# A nanobody against the PRC barrel domain of RimM

The target was the PRC barrel domain of ribosome maturation factor RimM from Aliarcobacter butzleri.

Target sequence: KNEFFWFDLISCEVFENNLKLGTVKEIHRYPLNDYLEIITDSELVKKALPKNFLIPHIFDKFILNIDIENKRIDVINSFDI

Starting nanobody: QVKLQQSGGGLVQPGGSLRLSCAASESTNGLKVVGWYRQAPGNQRELVATIYIGGITDYADSVKGRFTISRDNAKNTVYLQMNNLEPGDTAVYYCNLRLIDANYDAYDYWGQGTQVTVSS

This is the structural model for those sequences.
Amino acid sequence: KNEFFWFDLISCEVFENNLKLGTVKEIHRYPLNDYLEIITDSELVKKALPKNFLIPHIFDKFILNIDIENKRIDVINSFDI
Amino acid sequence: QVKLQQSGGGLVQPGGSLRLSCAASESTNGLKVVGWYRQAPGNQRELVATIYIGGITDYADSVKGRFTISRDNAKNTVYLQMNNLEPGDTAVYYCNLRLIDANYDAYDYWGQGTQVTVSS
């Protein structure tokens, strides 16, 4: 797994099953886990989803792939948090 | 197609508790939103509780602090824990699963309904 500076993750687009969930606004660092704060995609907010949410920065459980060059993060199990 | 099987209703005295279950027949692809609705005779169906992406929940004002929506992902099951029940909670309760696909198209699946009766 690759190490990244936390600020490299800001503004990355977040996808699950090719559905854009939103964009990373901020990284929250806690003793047990870091969390990605996601600004929910406007199309989802139009469908009455929350305007933001958190995803734990845990590879293989919630984070599937991080591509800094293309500013894309693929996640899984977003309902299961 | 996904089928939603509900269970857990019944008759209870005021102040009592019930837990409703809504089990999906299979895992689904797509962004899930699960809600509980209720409909009393003579009233419109109303949204009671919702669980969203990231475990975020929302509740109707009339049930805040008394009802809790939760999930067991291993069993594809969502629950509604109802505490301190009041006669005004008497209704048929329905679970709803909304799936949003990669094209932002939404699909709704409904459970069969579970009667909850709160009576002294």

Numbering runs sequentially along each chain and follows no antibody scheme. All structures and binding effects here are model predictions, and experiments might show otherwise.

The starting design lay across a largely hydrophobic surface. From CDR1, Leu31 rested against the target's Leu19, Leu44 and Leu49. CDR2 covered the target's Pro50 and Phe53, while CDR3 reached the helix bearing its Glu43, Leu44 and Lys47. Binder Lys32, Val34 and Ile51 gathered around target Phe79, and framework Arg71 and Asn73 hydrogen-bonded to the target's C-terminal end. Each trial was made on the best design so far, the parent.

## CDR3 against the helix

In trial 1, Ile100→Leu in CDR3 sharply lowered predicted binding. The isoleucine had nestled against target Leu44 and Lys47, and the variant could not be placed with confidence. Leucine is the same size but branches farther from the backbone, so shape probably mattered here.

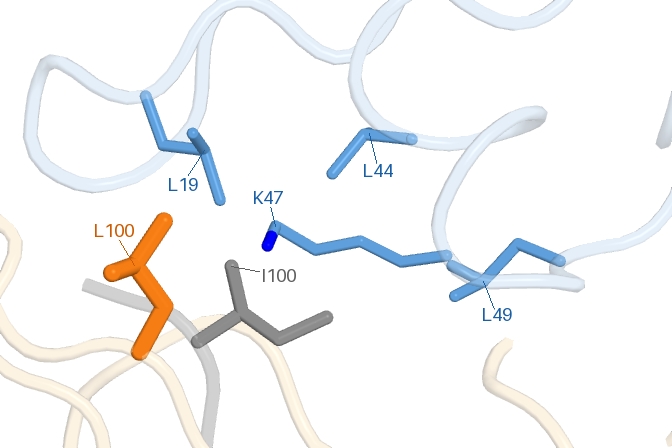
Ile100→Leu, laid onto the parent's pose near target Leu44 and Lys47, with the old side chain gray, the new one orange and target residues blue. The close-ups each come from a single predicted structure, whose polar contacts are dashed; only those that persist from model to model count as bonds in the text.

With Tyr104→His, also in CDR3, predicted recognition deteriorated badly in trial 2. The tyrosine had lain against target Leu19, Glu43 and Leu44, hydrogen-bonding to Asp41 and, through its backbone, to Lys47. No reliable pose emerged for histidine, whose shorter, more polar side chain may have been unable to both cover the leucines and reach Asp41.

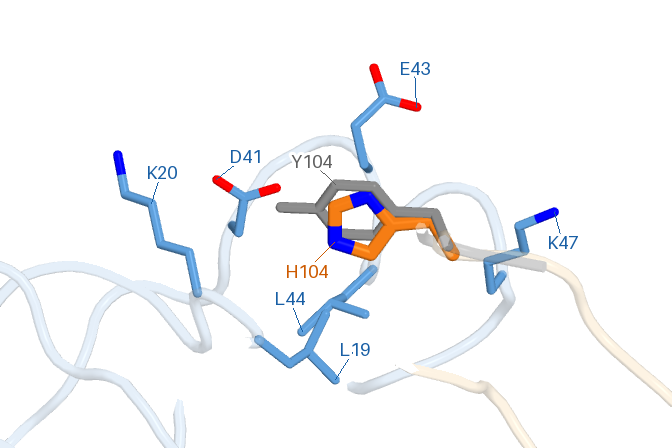
Tyr104→His among target Leu19, Asp41, Glu43, Leu44 and Lys47.

## CDR2 around the target's Pro50

Introduced together in trial 3, Ile56→Trp in CDR2 and Asp101→Trp in CDR3 produced a large loss in computed binding. Ile56 had sat on target Pro50 and Phe53, whereas Asp101 only grazed target Leu19. The variant's placement was uncertain. Either bulky indole might have crowded the interface, and their effects could not be separated.

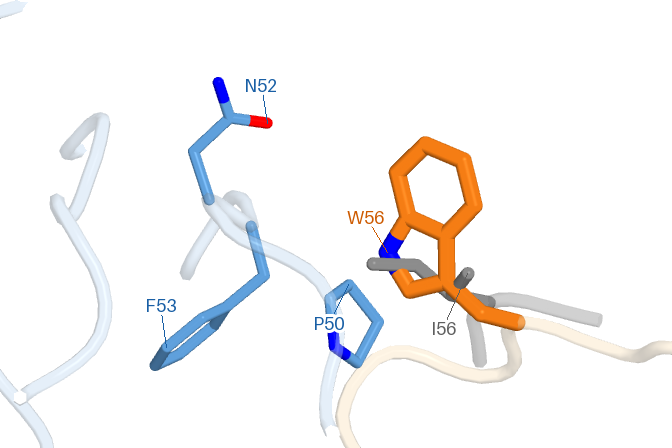
Ile56→Trp beside target Pro50 and Phe53.

In trial 4's variant, carrying Ile51→Leu and Tyr52→Asn in CDR2, the binder's predicted hold was about unchanged. Leu51 kept only a trace of the isoleucine's contact with target Phe79. Where the tyrosine had leaned on target Pro50, the asparagine met both Leu49 and Pro50 and hydrogen-bonded to the backbone of Ala48. Binder Ile53 also reached Pro50, but Arg71 lost its contact with target Asp80 and its bonds to the backbones of Asp80 and Ile81. Gains and losses seemingly cancelled, and the parent stayed.

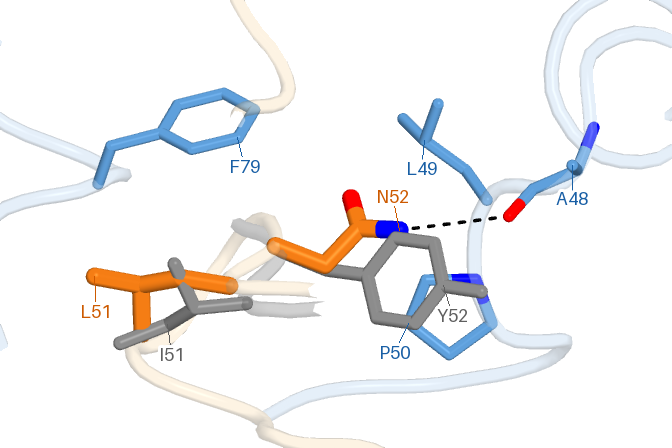
Ile51→Leu and Tyr52→Asn with target Ala48, Leu49, Pro50 and Phe79.

In silico, the affinity of trial 5's Gly54→Ser variant fell far below the parent's. This CDR2 glycine had made a backbone-to-backbone hydrogen bond with target Ser78, and serine left no dependable pose. So close an approach may leave no room for a side chain, or require a backbone conformation that favors glycine.

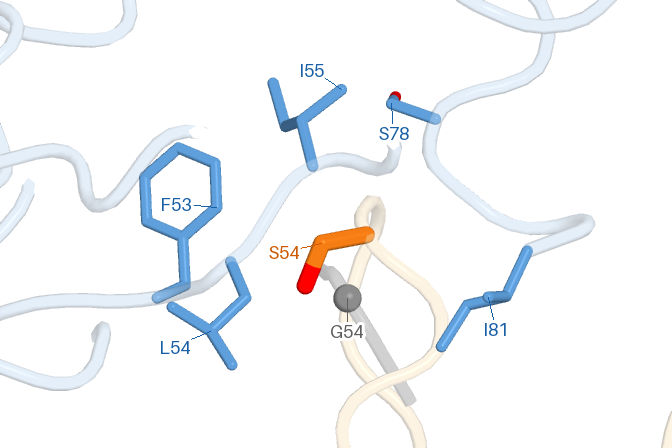
Gly54→Ser near target Phe53, Ser78 and Ile81.

The predicted consequence of Tyr52→Glu, in trial 6, was greatly weakened binding. The aromatic ring that had covered target Pro50 was gone, and the complex could not be modelled convincingly. Since asparagine had been tolerated alongside Leu51, polarity alone was an unlikely cause. A carboxylate is costly to bury, however, and cannot donate a hydrogen bond to a backbone carbonyl as an amide can.

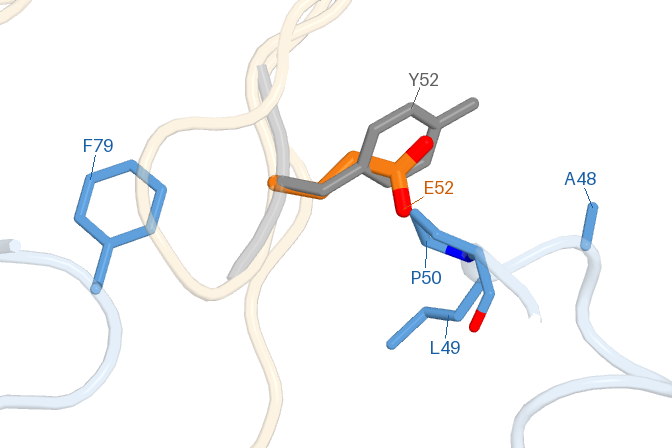
Tyr52→Glu, laid onto the parent's pose near target Ala48, Leu49 and Pro50.

In trial 7, Tyr52→Ile with Asp101→Trp lowered predicted binding severely. These replacements altered the ring contact with target Pro50 and the glancing one with target Leu19, and no trustworthy pose resulted. Trp101 had now appeared in two poor variants, but never alone, so its part remained unclear.

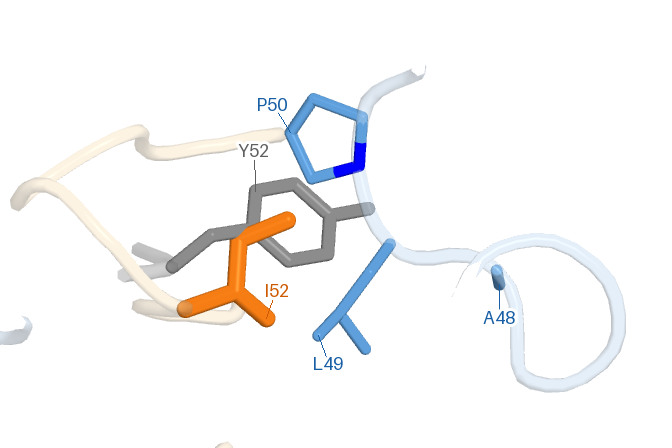
Tyr52→Ile beside target Ala48, Leu49 and Pro50.

## CDR1 and the leucine patch

When Gly30→Trp was made in CDR1 in trial 8, predicted recognition improved, and the variant became the parent. The contacts did not explain the gain: tryptophan merely brushed target Asn17, as glycine had, and binder Ile100 lost its contact with target Lys47. Replacing a flexible glycine might have steadied the loop.

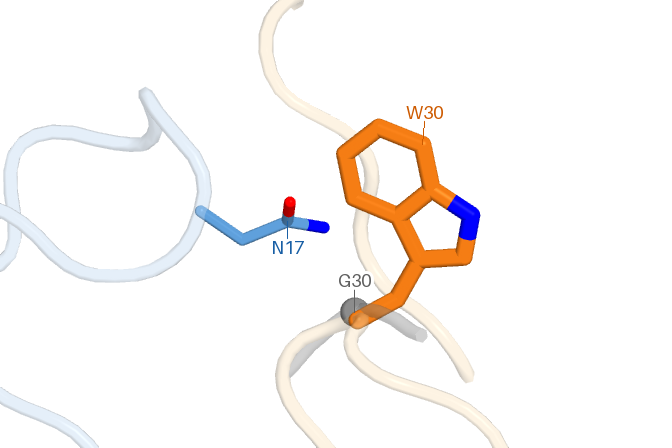
Gly30→Trp next to target Asn17.

Introduced into this Trp30 parent in trial 9, Ile100→Val produced a steep loss in modelled binding. The isoleucine had still been resting on target Leu44, and the valine variant found no convincing placement. Valine keeps the β-branch but is one carbon shorter, which suggested that reach mattered as well as branching.

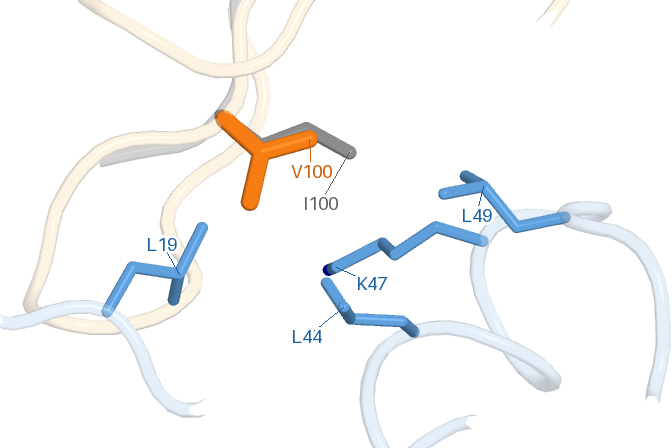
Ile100→Val near target Leu19, Leu44, Lys47 and Leu49.

In trial 10's Leu31→Gln variant, the binder's predicted hold was much weaker. This CDR1 leucine had fitted among the target's Leu19, Leu44 and Leu49, and with glutamine the pose became unreliable. An amide there would presumably give up its water and find few hydrogen-bonding partners in return.

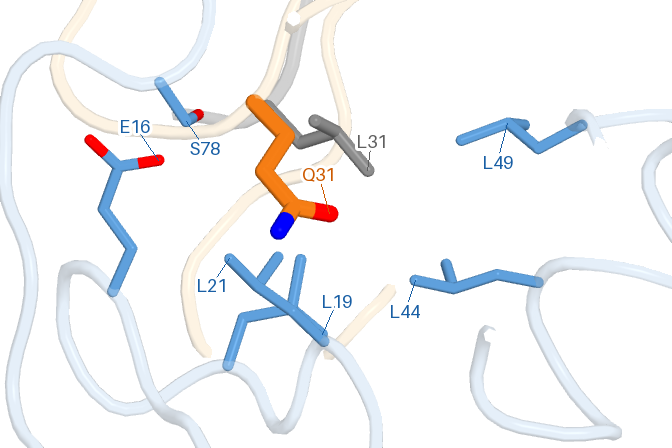
Leu31→Gln, laid onto the parent's pose among target Leu19, Leu21, Leu44 and Leu49.

## The side chains of CDR2 and CDR3

For Tyr52→Ile alone, in trial 11, computed affinity declined sharply relative to the parent. Tyrosine's contact with target Pro50 gave way to an uncertain pose, so this replacement was damaging even without Trp101. Hydrophobicity was apparently not enough. Tyrosine and asparagine both offer a flat group and a hydrogen-bond donor, a combination that isoleucine and glutamate lack.

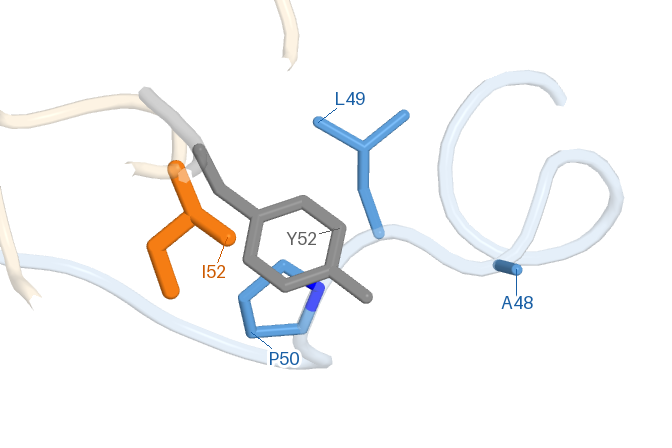
Tyr52→Ile on its own, with target Ala48, Leu49 and Pro50.

The modelled consequence of Tyr104→Ser, in trial 12, was far weaker binding. Serine kept the backbone hydrogen bond to target Lys47 but lost the bond to Asp41 and all the packing against Leu19, Asp41, Glu43 and Leu44. Taken with the histidine result, this suggested that the site needed the full ring and the hydroxyl at its tip.

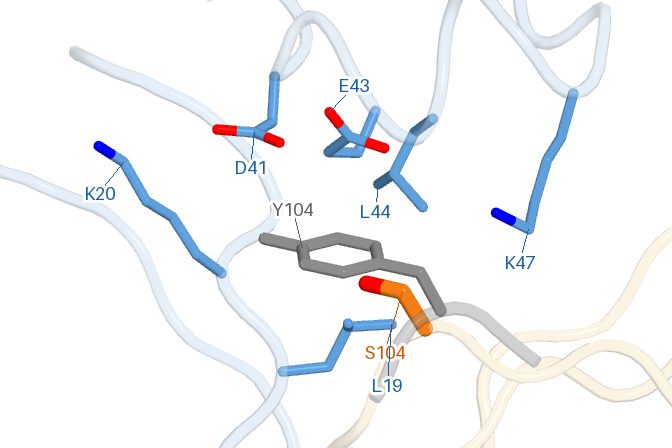
Tyr104→Ser with target Leu19, Asp41, Glu43, Leu44 and Lys47.

In trial 13, Ile100→Phe lowered predicted binding drastically. A broad ring replaced the branched chain that had touched target Leu44, and no credible pose was found. Smaller, equal-sized and larger hydrophobic residues had now all fared badly, pointing to a close steric fit for isoleucine.

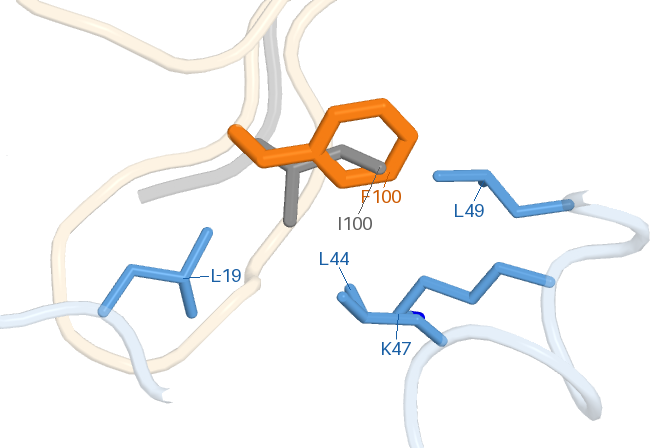
Ile100→Phe, laid onto the parent's pose near target Leu44, Lys47 and Leu49.

With Ala102→Ser and Ala106→Ser in CDR3, predicted recognition improved in trial 14, and both were carried forward. Ser102 kept the alanine's contact with target Asn18 and added Leu19. Ser106 skimmed target Lys47, where alanine had made no consistent contact. Elsewhere, binder Leu31 reached target Leu21, and binder Arg98 gained a hydrogen bond to the backbone of Lys47. Small polar residues may have let the loop settle more closely, though neither serine could be credited alone.

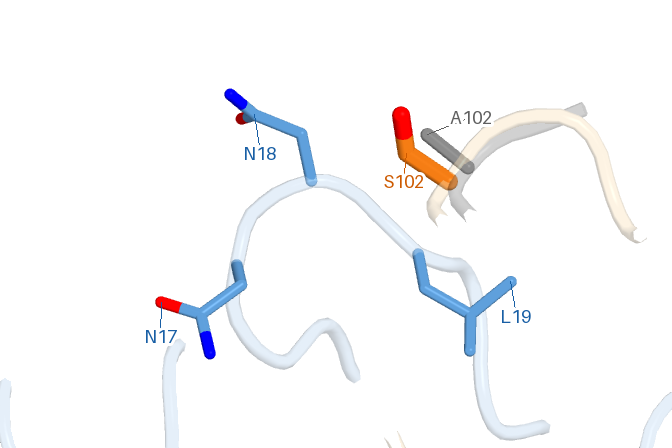
Ala102→Ser beside target Asn17, Asn18 and Leu19.

Introduced into that parent in trial 15, Ile53→Met in CDR2 produced a gain in predicted binding and was kept. Isoleucine had touched target Leu21, Phe53 and Ser78. Methionine gave up Leu21, retained the others and added Leu49 and Pro50, while binder Ile100 also reached Leu49. The longer, unbranched chain probably followed this hydrophobic surface more closely.

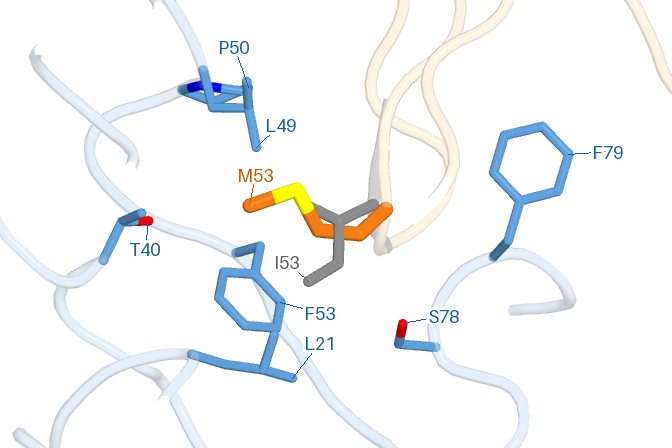
Ile53→Met among target Leu21, Leu49, Pro50, Phe53 and Ser78.

In trial 16's Ser102→Pro variant, the binder's predicted hold was essentially unchanged, so the parent was retained. Proline still met target Asn18 but no longer Leu19. Neither that contact nor the serine hydroxyl therefore seemed essential at this CDR3 position.

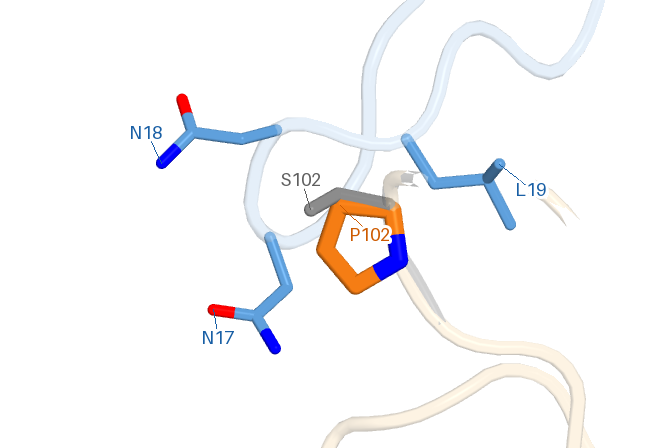
Ser102→Pro beside target Asn17, Asn18 and Leu19.

## The whole interface

The best design came from trial 15 and carried Gly30→Trp, Ile53→Met, Ala102→Ser and Ala106→Ser. Its interface was modelled with confidence, and its predicted binding was far better than the starting design's.

Final sequence: QVKLQQSGGGLVQPGGSLRLSCAASESTNWLKVVGWYRQAPGNQRELVATIYMGGITDYADSVKGRFTISRDNAKNTVYLQMNNLEPGDTAVYYCNLRLIDSNYDSYDYWGQGTQVTVSS

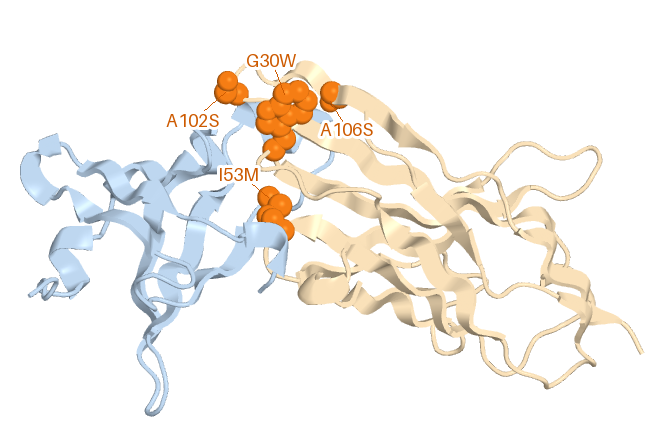
The final complex, with the target pale blue, the binder pale orange and side chains that differ from the start as orange spheres.

The predictions favored close-fitting hydrophobic cover of the target's Leu19, Leu44, Leu49, Pro50 and Phe53. On the binder, that meant leucine at 31, isoleucine specifically at 100 and a flexible methionine at 53. They also favored Tyr104, spanning the leucines and target Asp41, and glycine at 54, where the backbone met target Ser78. Position 52 suited tyrosine, or asparagine when paired with Leu51. Contacts from binder Arg71 and Asn73 to the target's C-terminal end persisted, though these residues were never varied.

The room for improvement lay in reshaping position 53 and at the rim, with tryptophan at 30 and the serine pair at 102 and 106. The predictions argued against a polar amide at 31, a side chain at 54, glutamate or isoleucine at 52, smaller residues at 104 and even conservative replacements at 100. They also disfavored the tested combinations containing Trp101, including the one with Trp56.